# Side-chain changes in an antibody Fv modelled against ribosomal protein uL29

An arginine near the N terminus stood out in this site, heading a helix rich in positive charge. The target was large ribosomal subunit protein uL29 from a Gammaproteobacteria bacterium, and the binder was an antibody Fv. No binder described here was made or assayed, and all structures and binding effects were computed.

Target sequence: MSRKNVKERARSLQALRGKTRSELRDELAELRKEQFKLRMASASGQPARPDQHAKAAGKVARVKTVLNEMDRAQAAAGSK

Starting Fv: VH: DVQLQESGPSLVKPSQTLSLTCSVTGDSISKNPWSWIRKFPGNRLEYMGYVDSSGYTNYNPSLKSRISITRDTSKNQYYLDLNSVTTEDTATYYCANLQNFYWGQGTLVTVSA VL: DIVLTQSPATLSVTPGNSVSLSCRASQSIELALHWYQQKSHESPRLLIKYDDDLASGIPSRFRGRGRGTRFRLSINSVETEDFGMYFCQQAFLMPWTFGGGTKLEIK

Predicted starting complex, target first:
């Protein structure tokens, strides 16, 4: 992975950590809609570029990473 | 021009609660997470935790049973409560916004009998 | 927790010479490393974010280089205003952690 792409991933994670749980859930829903549109375009003979599929999947993974961080922190706080 | 200013007592007795206020001017605490960080004698820095715009908190596990971070958006202030302090909690306490890299001036709190 | 080890603990330099400070992480943090300067009785000042992005208002004599577990901060032609403490901070995994610092002092 290129240095530019590694930095963009780090910046993306930092930006996501600035969001609330509700905002992250909304973003995940929008990303799932984007993934669906990409699959529909492929099925109708207008395939998206391969990097668009990879970019969408990467964003989903990062949102899930931050949501998992929040879930772990909540479990630790609640367990006392 | 964003400024963060810590305030509170400079001396706290063991077993008491250390309570600090961060007053923020030039930006709204209703956005982004807002953090507390402390620097011990000997220059060791420790990230303590944050509170976000929804009131969600994320604490360093080393402090989770003793720490509380809260906020009052009408005053544009957020707060640190650290319970059951010992002399090992003597440190300079900073408020910070690490999304934008804003730091307060820091306030020394000494825990001593 | 990710441990950041800074070396050397103290670095003595004559103004005009160049130096390099080391920060090593206990596991890969990719490029999620920030560098701060802290002078006596001041708050930390951001120098470099994400390994090599110079912060606003920071002189170009400061340069970051690294990836993964090994990072360096270079200061070309040290000026008298550069003496003080330098800390690295990882922003890869919560809780965020800091290195133990390097003191840059006049030789």

Heavy- and light-chain residues carry the prefixes H: and L:, while target residues have none. Numbering is sequential along each chain and follows no antibody scheme.

In the starting model, the light chain met the N-terminal helix from R3 to R17, while the heavy chain reached Q14, G18, T20 and the C-terminal helix around M70. The starting Fv was the first lead, and each design was built on, and compared with, the lead of the moment.

## Design 1: L:L31V

The predicted outcome of L:L31V was a large loss of binding. The CDR-L1 leucine had rested against R3, V6 and K7, where it could cover both the valine and the aliphatic stems of the basic residues. The variant could not be placed reliably on the target. Valine is shorter and branches next to the backbone, so it probably could not fill the same space.

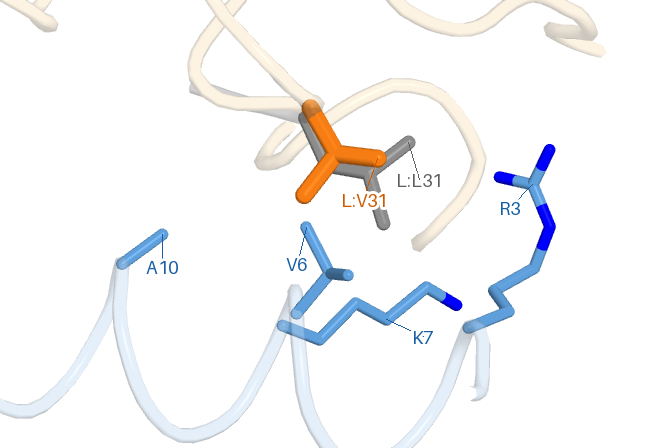
L:L31V beside R3, V6, K7 and A10, with the old side chain in gray, the new one in orange and target residues in blue. Each close-up shows one of several predicted models, with close polar atoms joined by dashes; the description keeps to bonds found in a majority of the models.

## Design 2: H:Y56N + L:A91V

In simulations of the complex, H:Y56N + L:A91V bound far less favorably than the current lead. In CDR-H2, H:Y56 had lain against M70 and Q74 and hydrogen-bonded to the M70 backbone. In CDR-L3, the backbone of L:A91 had bonded to R17. No dependable complex emerged. Either losing the ring or crowding the loop with valine could have been responsible.

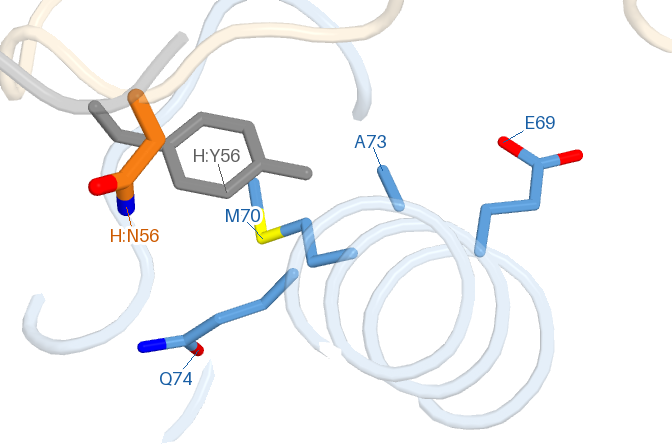
H:Y56N near E69, M70, A73 and Q74.

## Design 3: H:S54A + L:Y50H + L:D53E

As a result of H:S54A + L:Y50H + L:D53E, predicted affinity fell sharply. H:S54 had contacted T20. In CDR-L2, L:Y50 had covered K7, A10 and R11, while L:D53 formed salt bridges with K7 and R11. The variant's placement was uncertain. A smaller ring and a longer acid may have disturbed the fit along the helix, but the changes were not separated.

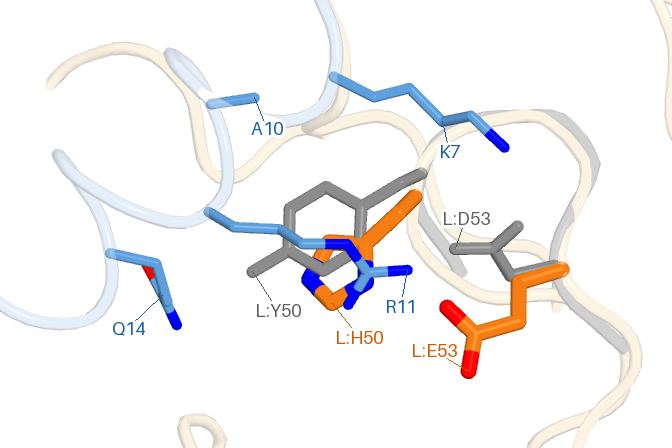
L:Y50H and L:D53E laid onto the earlier pose, with K7, A10, R11 and Q14.

## Design 4: H:Y56F

In the H:Y56F variant, predicted recognition of the target was improved over the current lead. Removing the hydroxyl cost the hydrogen bond to M70, and contact with Q74 also lapsed, but the ring stayed against M70. Nonpolar contact with the methionine apparently mattered more than the bond, although the contacts did not explain the gain itself. This design became the current lead.

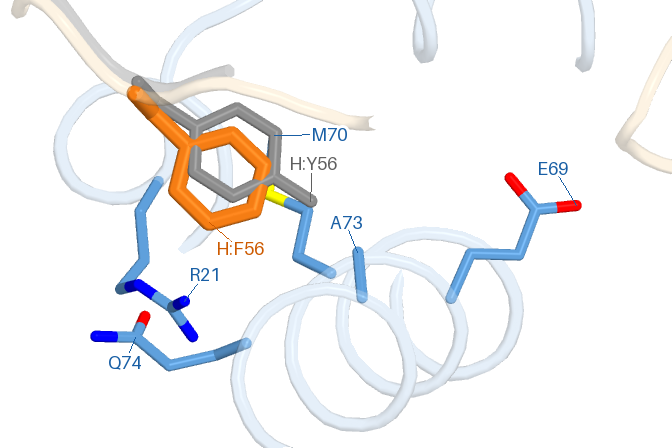
H:Y56F among R21, E69, M70, A73 and Q74.

## Design 5: H:S54D + L:A91S + L:F92I

H:S54D + L:A91S + L:F92I produced no real change in predicted binding. H:D54 met T20 as serine had, and L:I92 added contact with L13. Both CDR-L3 positions kept their hydrogen bonds to R17, which came from the backbone and so could survive a side-chain swap. The changes were not retained.

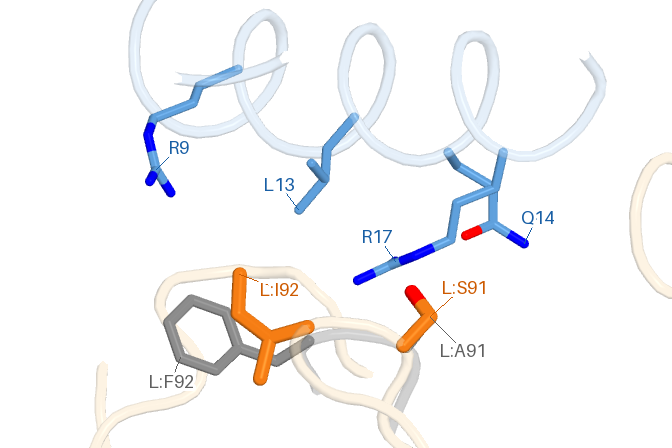
L:F92I and L:A91S with R9, L13, Q14 and R17.

## Design 6: H:S54D

In the modelled complex, H:S54D bound about as favorably as the current lead. Aspartate preserved the contact with T20 and added a hydrogen bond to it. That bond may only have repaid the cost of drawing a carboxylate out of water. The lead was unchanged.

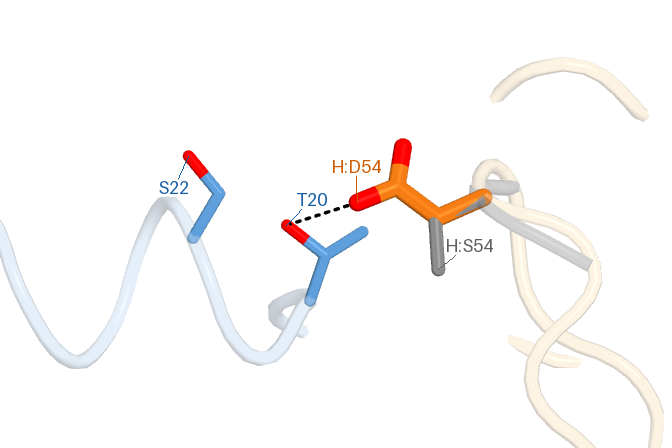
H:S54D beside T20 and S22.

## Design 7: H:F56L + L:L31Y

With H:F56L + L:L31Y, much of the predicted affinity was lost. The changes removed the ring beside M70 and put a bulky one where leucine had fitted against R3, V6 and K7. No trustworthy arrangement was obtained. Crowding at the N-terminal helix was plausible, though the heavy-chain change may have contributed.

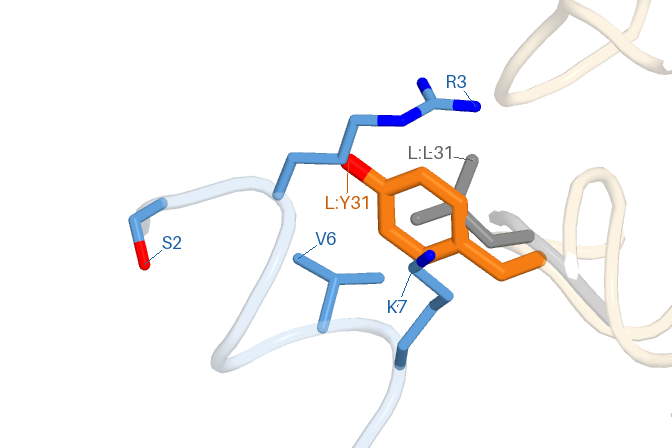
L:L31Y superposed on the earlier pose, near S2, R3, V6 and K7.

## Design 8: H:F56Y + L:L31F

In the H:F56Y + L:L31F variant, predicted recognition was far poorer than in the current lead. The binding geometry was again unresolved. Because H:F56Y only restored the starting residue beside M70, which had supported a defined complex, L:L31F was the likely cause. With both smaller and larger replacements faring badly, the patch at R3, V6 and K7 appeared to suit leucine's shape.

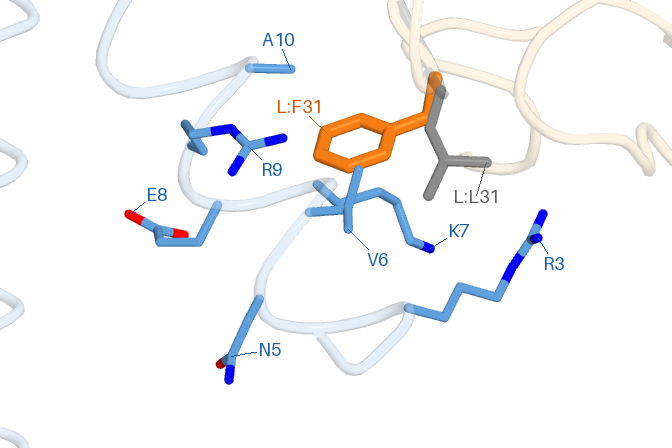
L:L31F laid onto the earlier pose, with R3, V6, K7 and their neighbors.

## Design 9: L:F92I

The computed outcome of L:F92I was essentially unchanged binding. The backbone hydrogen bond to R17 persisted, and the L13 contact seen in design 5 did not recur. This position seemed to contribute mainly through its main chain. The lead kept phenylalanine.

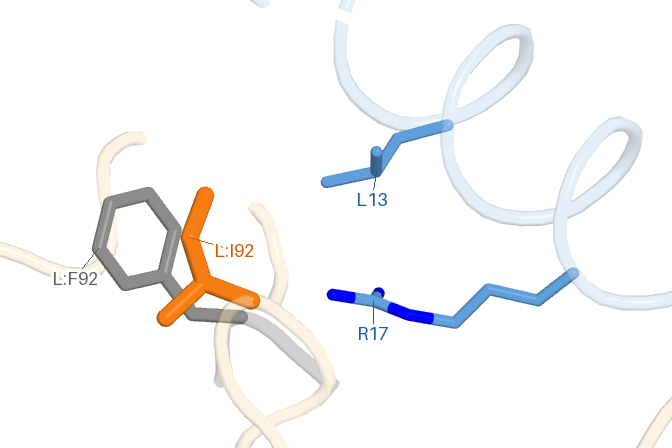
L:F92I beside L13 and R17.

## Design 10: H:Q99R + L:Y50F + L:D52E

In simulations, H:Q99R + L:Y50F + L:D52E bound far less favorably than the current lead. In CDR-H3, H:Q99 had hydrogen-bonded to the Q14 backbone and lain against G18. L:Y50 had covered K7, A10 and R11, and L:D52 had paired with R3 and K7. The variant found no well-defined position. Adding arginine to face an already basic surface may have hurt, as may the lost hydroxyl or the lengthened acid.

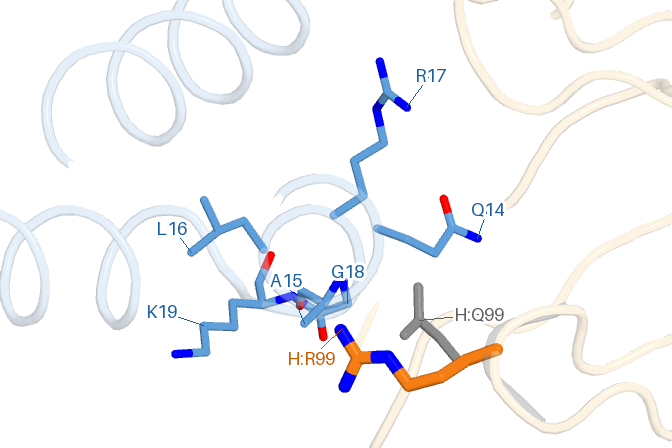
H:Q99R superposed on the earlier pose, beside the stretch from Q14 to K19.

## Design 11: H:D52W + L:D51E + L:D52Y

As a result of H:D52W + L:D51E + L:D52Y, predicted affinity dropped steeply. H:D52 had only grazed K19, T20 and M70, whereas L:D51 had formed a salt bridge with R3, and L:D52 with R3 and K7. The complex could not be modelled with confidence. Removing one acid and lengthening its neighbor plausibly spoiled the charge pairing, though the large tryptophan might also have clashed.

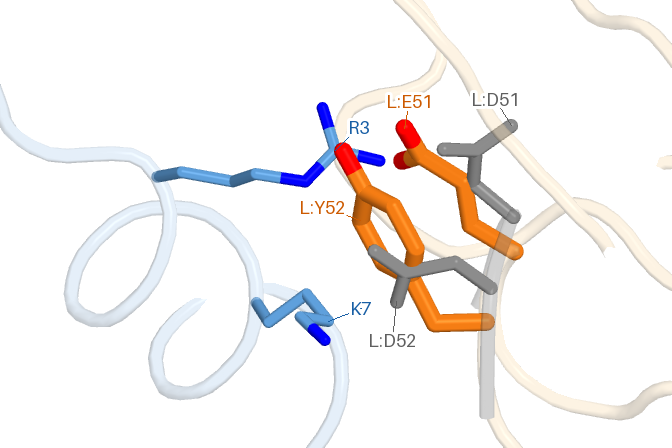
L:D52Y and L:D51E laid onto the earlier pose, with R3 and K7.

## Design 12: H:N32G + L:A91S + L:F92I

In the H:N32G + L:A91S + L:F92I variant, predicted recognition roughly equalled that of the current lead. H:32, in CDR-H1, stayed in marginal contact with G18, and both CDR-L3 residues kept their backbone bonds to R17. Little had shifted at the interface, and the changes were not adopted.

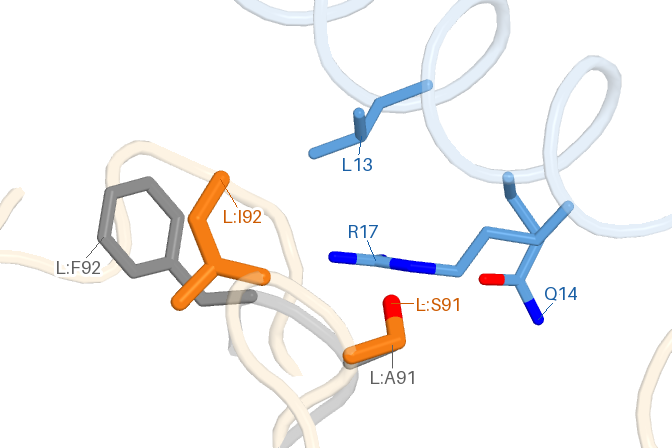
L:F92I and L:A91S with L13, Q14 and R17.

## Design 13: H:N32G + L:A91S + L:W96Y

The predicted outcome of H:N32G + L:A91S + L:W96Y was a gain in binding. The CDR-L3 tryptophan had only brushed Q14 and R17, but tyrosine hydrogen-bonded to Q14 and lay against R17. L:S91 kept its R17 bond and now met Q14, while H:G32 remained peripheral. Elsewhere, H:F56 gained contact with A73 and H:Q99 lost contact with G18.

The other two changes had been neutral alongside L:F92I in design 12, which pointed to L:W96Y, although it was never tried alone. A slimmer ring tipped with a hydroxyl plausibly suited these polar partners. All three changes entered the current lead.

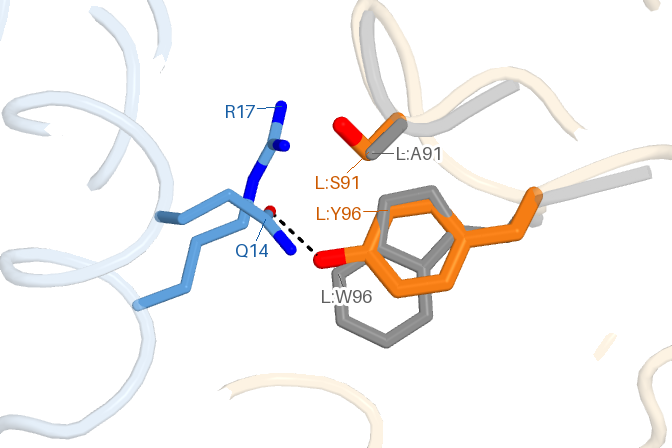
L:A91S and L:W96Y beside Q14 and R17.

## Design 14: H:F56L + L:D51N

In the simulated complex, H:F56L + L:D51N bound far less favorably than the current lead. Leucine still reached M70 but no longer A73. L:N51, similar in size to aspartate but uncharged, lost the salt bridge and kept only a faint contact with R3. Both ends of the interface thus gave something up, and the loss could not be assigned to either alone.

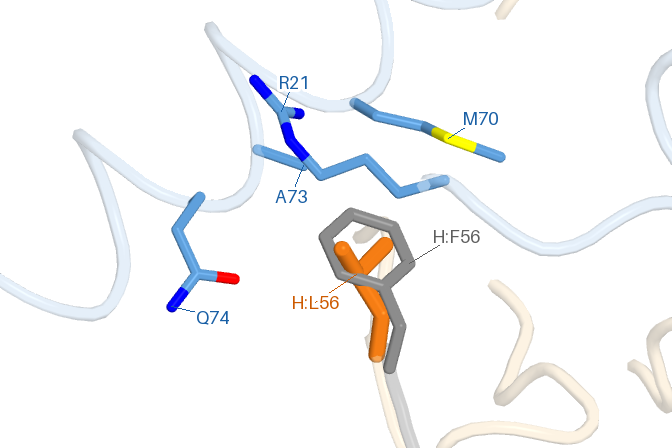
H:F56L among R21, M70, A73 and Q74.

## Design 15: H:S54P + L:L93V

With H:S54P + L:L93V, predicted affinity declined. H:54 lost its contact with T20 and found no lasting replacement. L:V93 only skimmed R17 and E69, much as leucine had skimmed R17. A backbone hydrogen bond gained between H:L98 and Q14 did not compensate. Proline may have constrained CDR-H2 unfavorably, but its effect was not isolated.

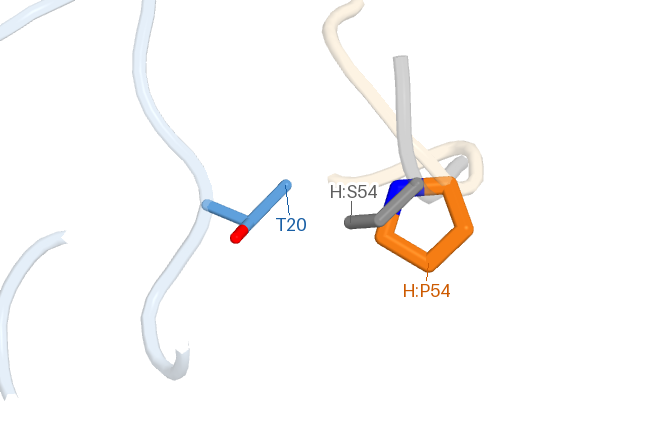
H:S54P near T20.

## Design 16: H:D52L + H:S54D

In the H:D52L + H:S54D variant, predicted recognition was improved over the current lead. H:D52 had been only loosely near K19, T20 and M70, whereas leucine settled against G18. H:D54 maintained contact with T20. Glycine leaves the backbone exposed, and a nonpolar side chain could plausibly cover it at less cost than a charged one. Since H:S54D alone had been neutral on an earlier lead, leucine was the likelier contributor. Both changes were carried forward.

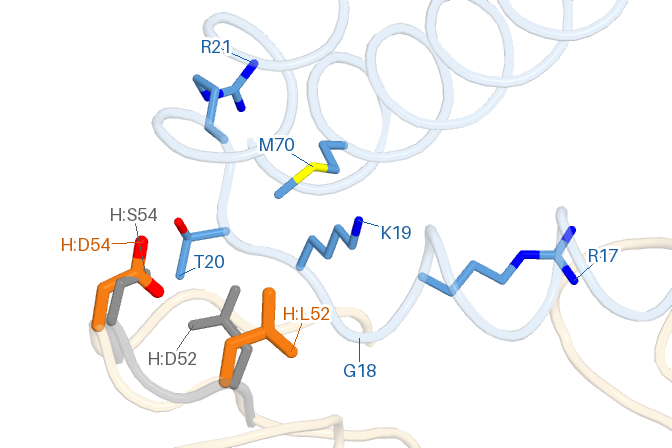
H:D52L and H:S54D with R17, G18, K19, T20, R21 and M70.

## Design 17: H:D54S + L:E30D

H:D54S + L:E30D brought no appreciable change in predicted binding. Serine made weaker contact with T20. In CDR-L1, the shorter acid kept the salt bridge to R9 and added contact with V6, while the framework residue L:R67 lost its hydrogen bond to the M1 backbone. These shifts were either minor or offset one another, and the lead stood.

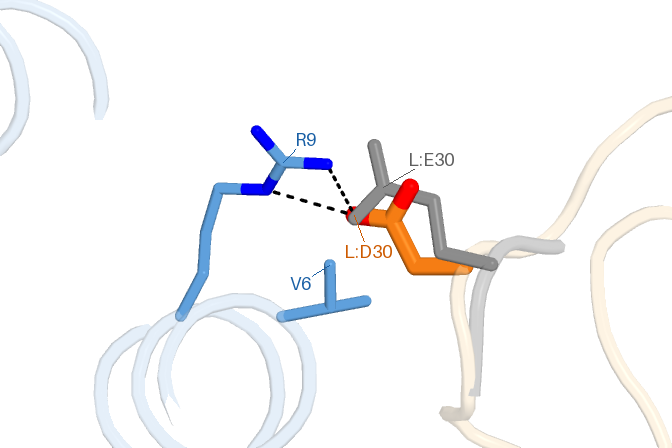
L:E30D beside V6 and R9.

## Design 18: H:F56Y

In simulations, H:F56Y bound about as favorably as the current lead. Tyrosine lay against M70 and A73 as phenylalanine had, without regaining its original hydrogen bond, and H:Q99 lost its bond to the Q14 backbone. The advantage of phenylalanine in design 4 therefore seemed to depend on the surrounding residues. The change was not kept.

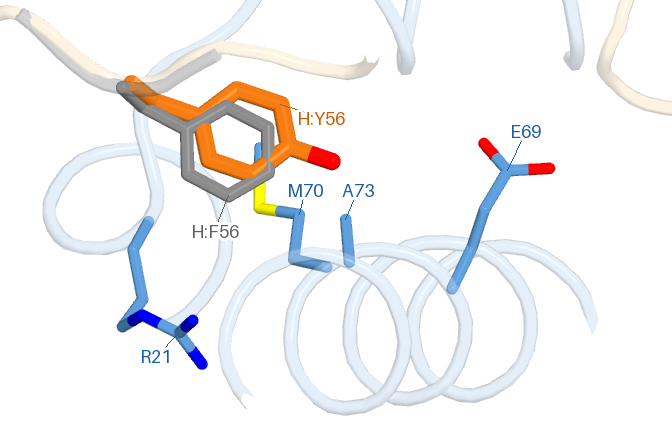
H:F56Y among R21, E69, M70 and A73.

## The final design and the target's preferences

Design 16 was the best overall and was predicted to bind far more favorably than the starting Fv, with a confidently modelled interface. It carried H:N32G + H:D52L + H:S54D + H:Y56F + L:A91S + L:W96Y.

Final Fv: VH: DVQLQESGPSLVKPSQTLSLTCSVTGDSISKGPWSWIRKFPGNRLEYMGYVLSDGFTNYNPSLKSRISITRDTSKNQYYLDLNSVTTEDTATYYCANLQNFYWGQGTLVTVSA VL: DIVLTQSPATLSVTPGNSVSLSCRASQSIELALHWYQQKSHESPRLLIKYDDDLASGIPSRFRGRGRGTRFRLSINSVETEDFGMYFCQQSFLMPYTFGGGTKLEIK

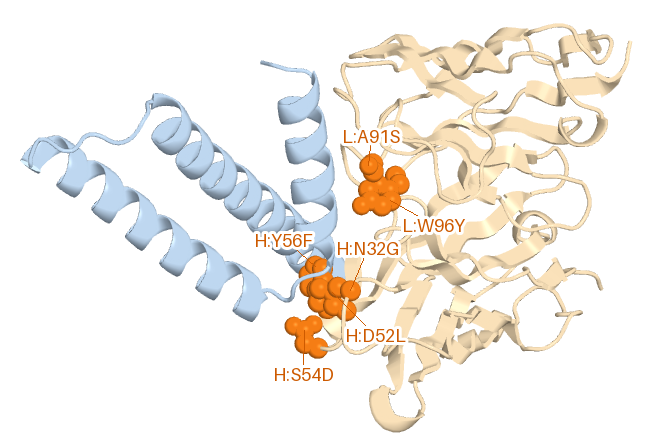
The final complex, with the target in pale blue, the binder in pale orange and side chains that differ from the start as orange spheres.

Along the basic N-terminal helix, the predictions favored leucine at L:31 against R3, V6 and K7, tyrosine at L:50 over K7, A10 and R11, and aspartates at L:51 to L:53 facing R3, K7 and R11. Either acid served at L:30 opposite R9.

Around Q14 and R17, they favored tyrosine at L:96, accompanied by serine at L:91, with backbone hydrogen bonds from L:91, L:92 and H:98 and glutamine kept at H:99. The heavy chain fared best with leucine at H:52 over G18 and an aromatic ring at H:56 against M70 and A73. Serine or aspartate was accepted at H:54, and phenylalanine or isoleucine at L:92.

The predictions argued most directly against shrinking or enlarging L:31. On evidence from combined changes only, they also disfavored neutralizing or lengthening the CDR-L2 aspartates, replacing L:Y50, removing the ring at H:56, and introducing valine at L:91, tryptophan at H:52, proline at H:54 or arginine at H:99.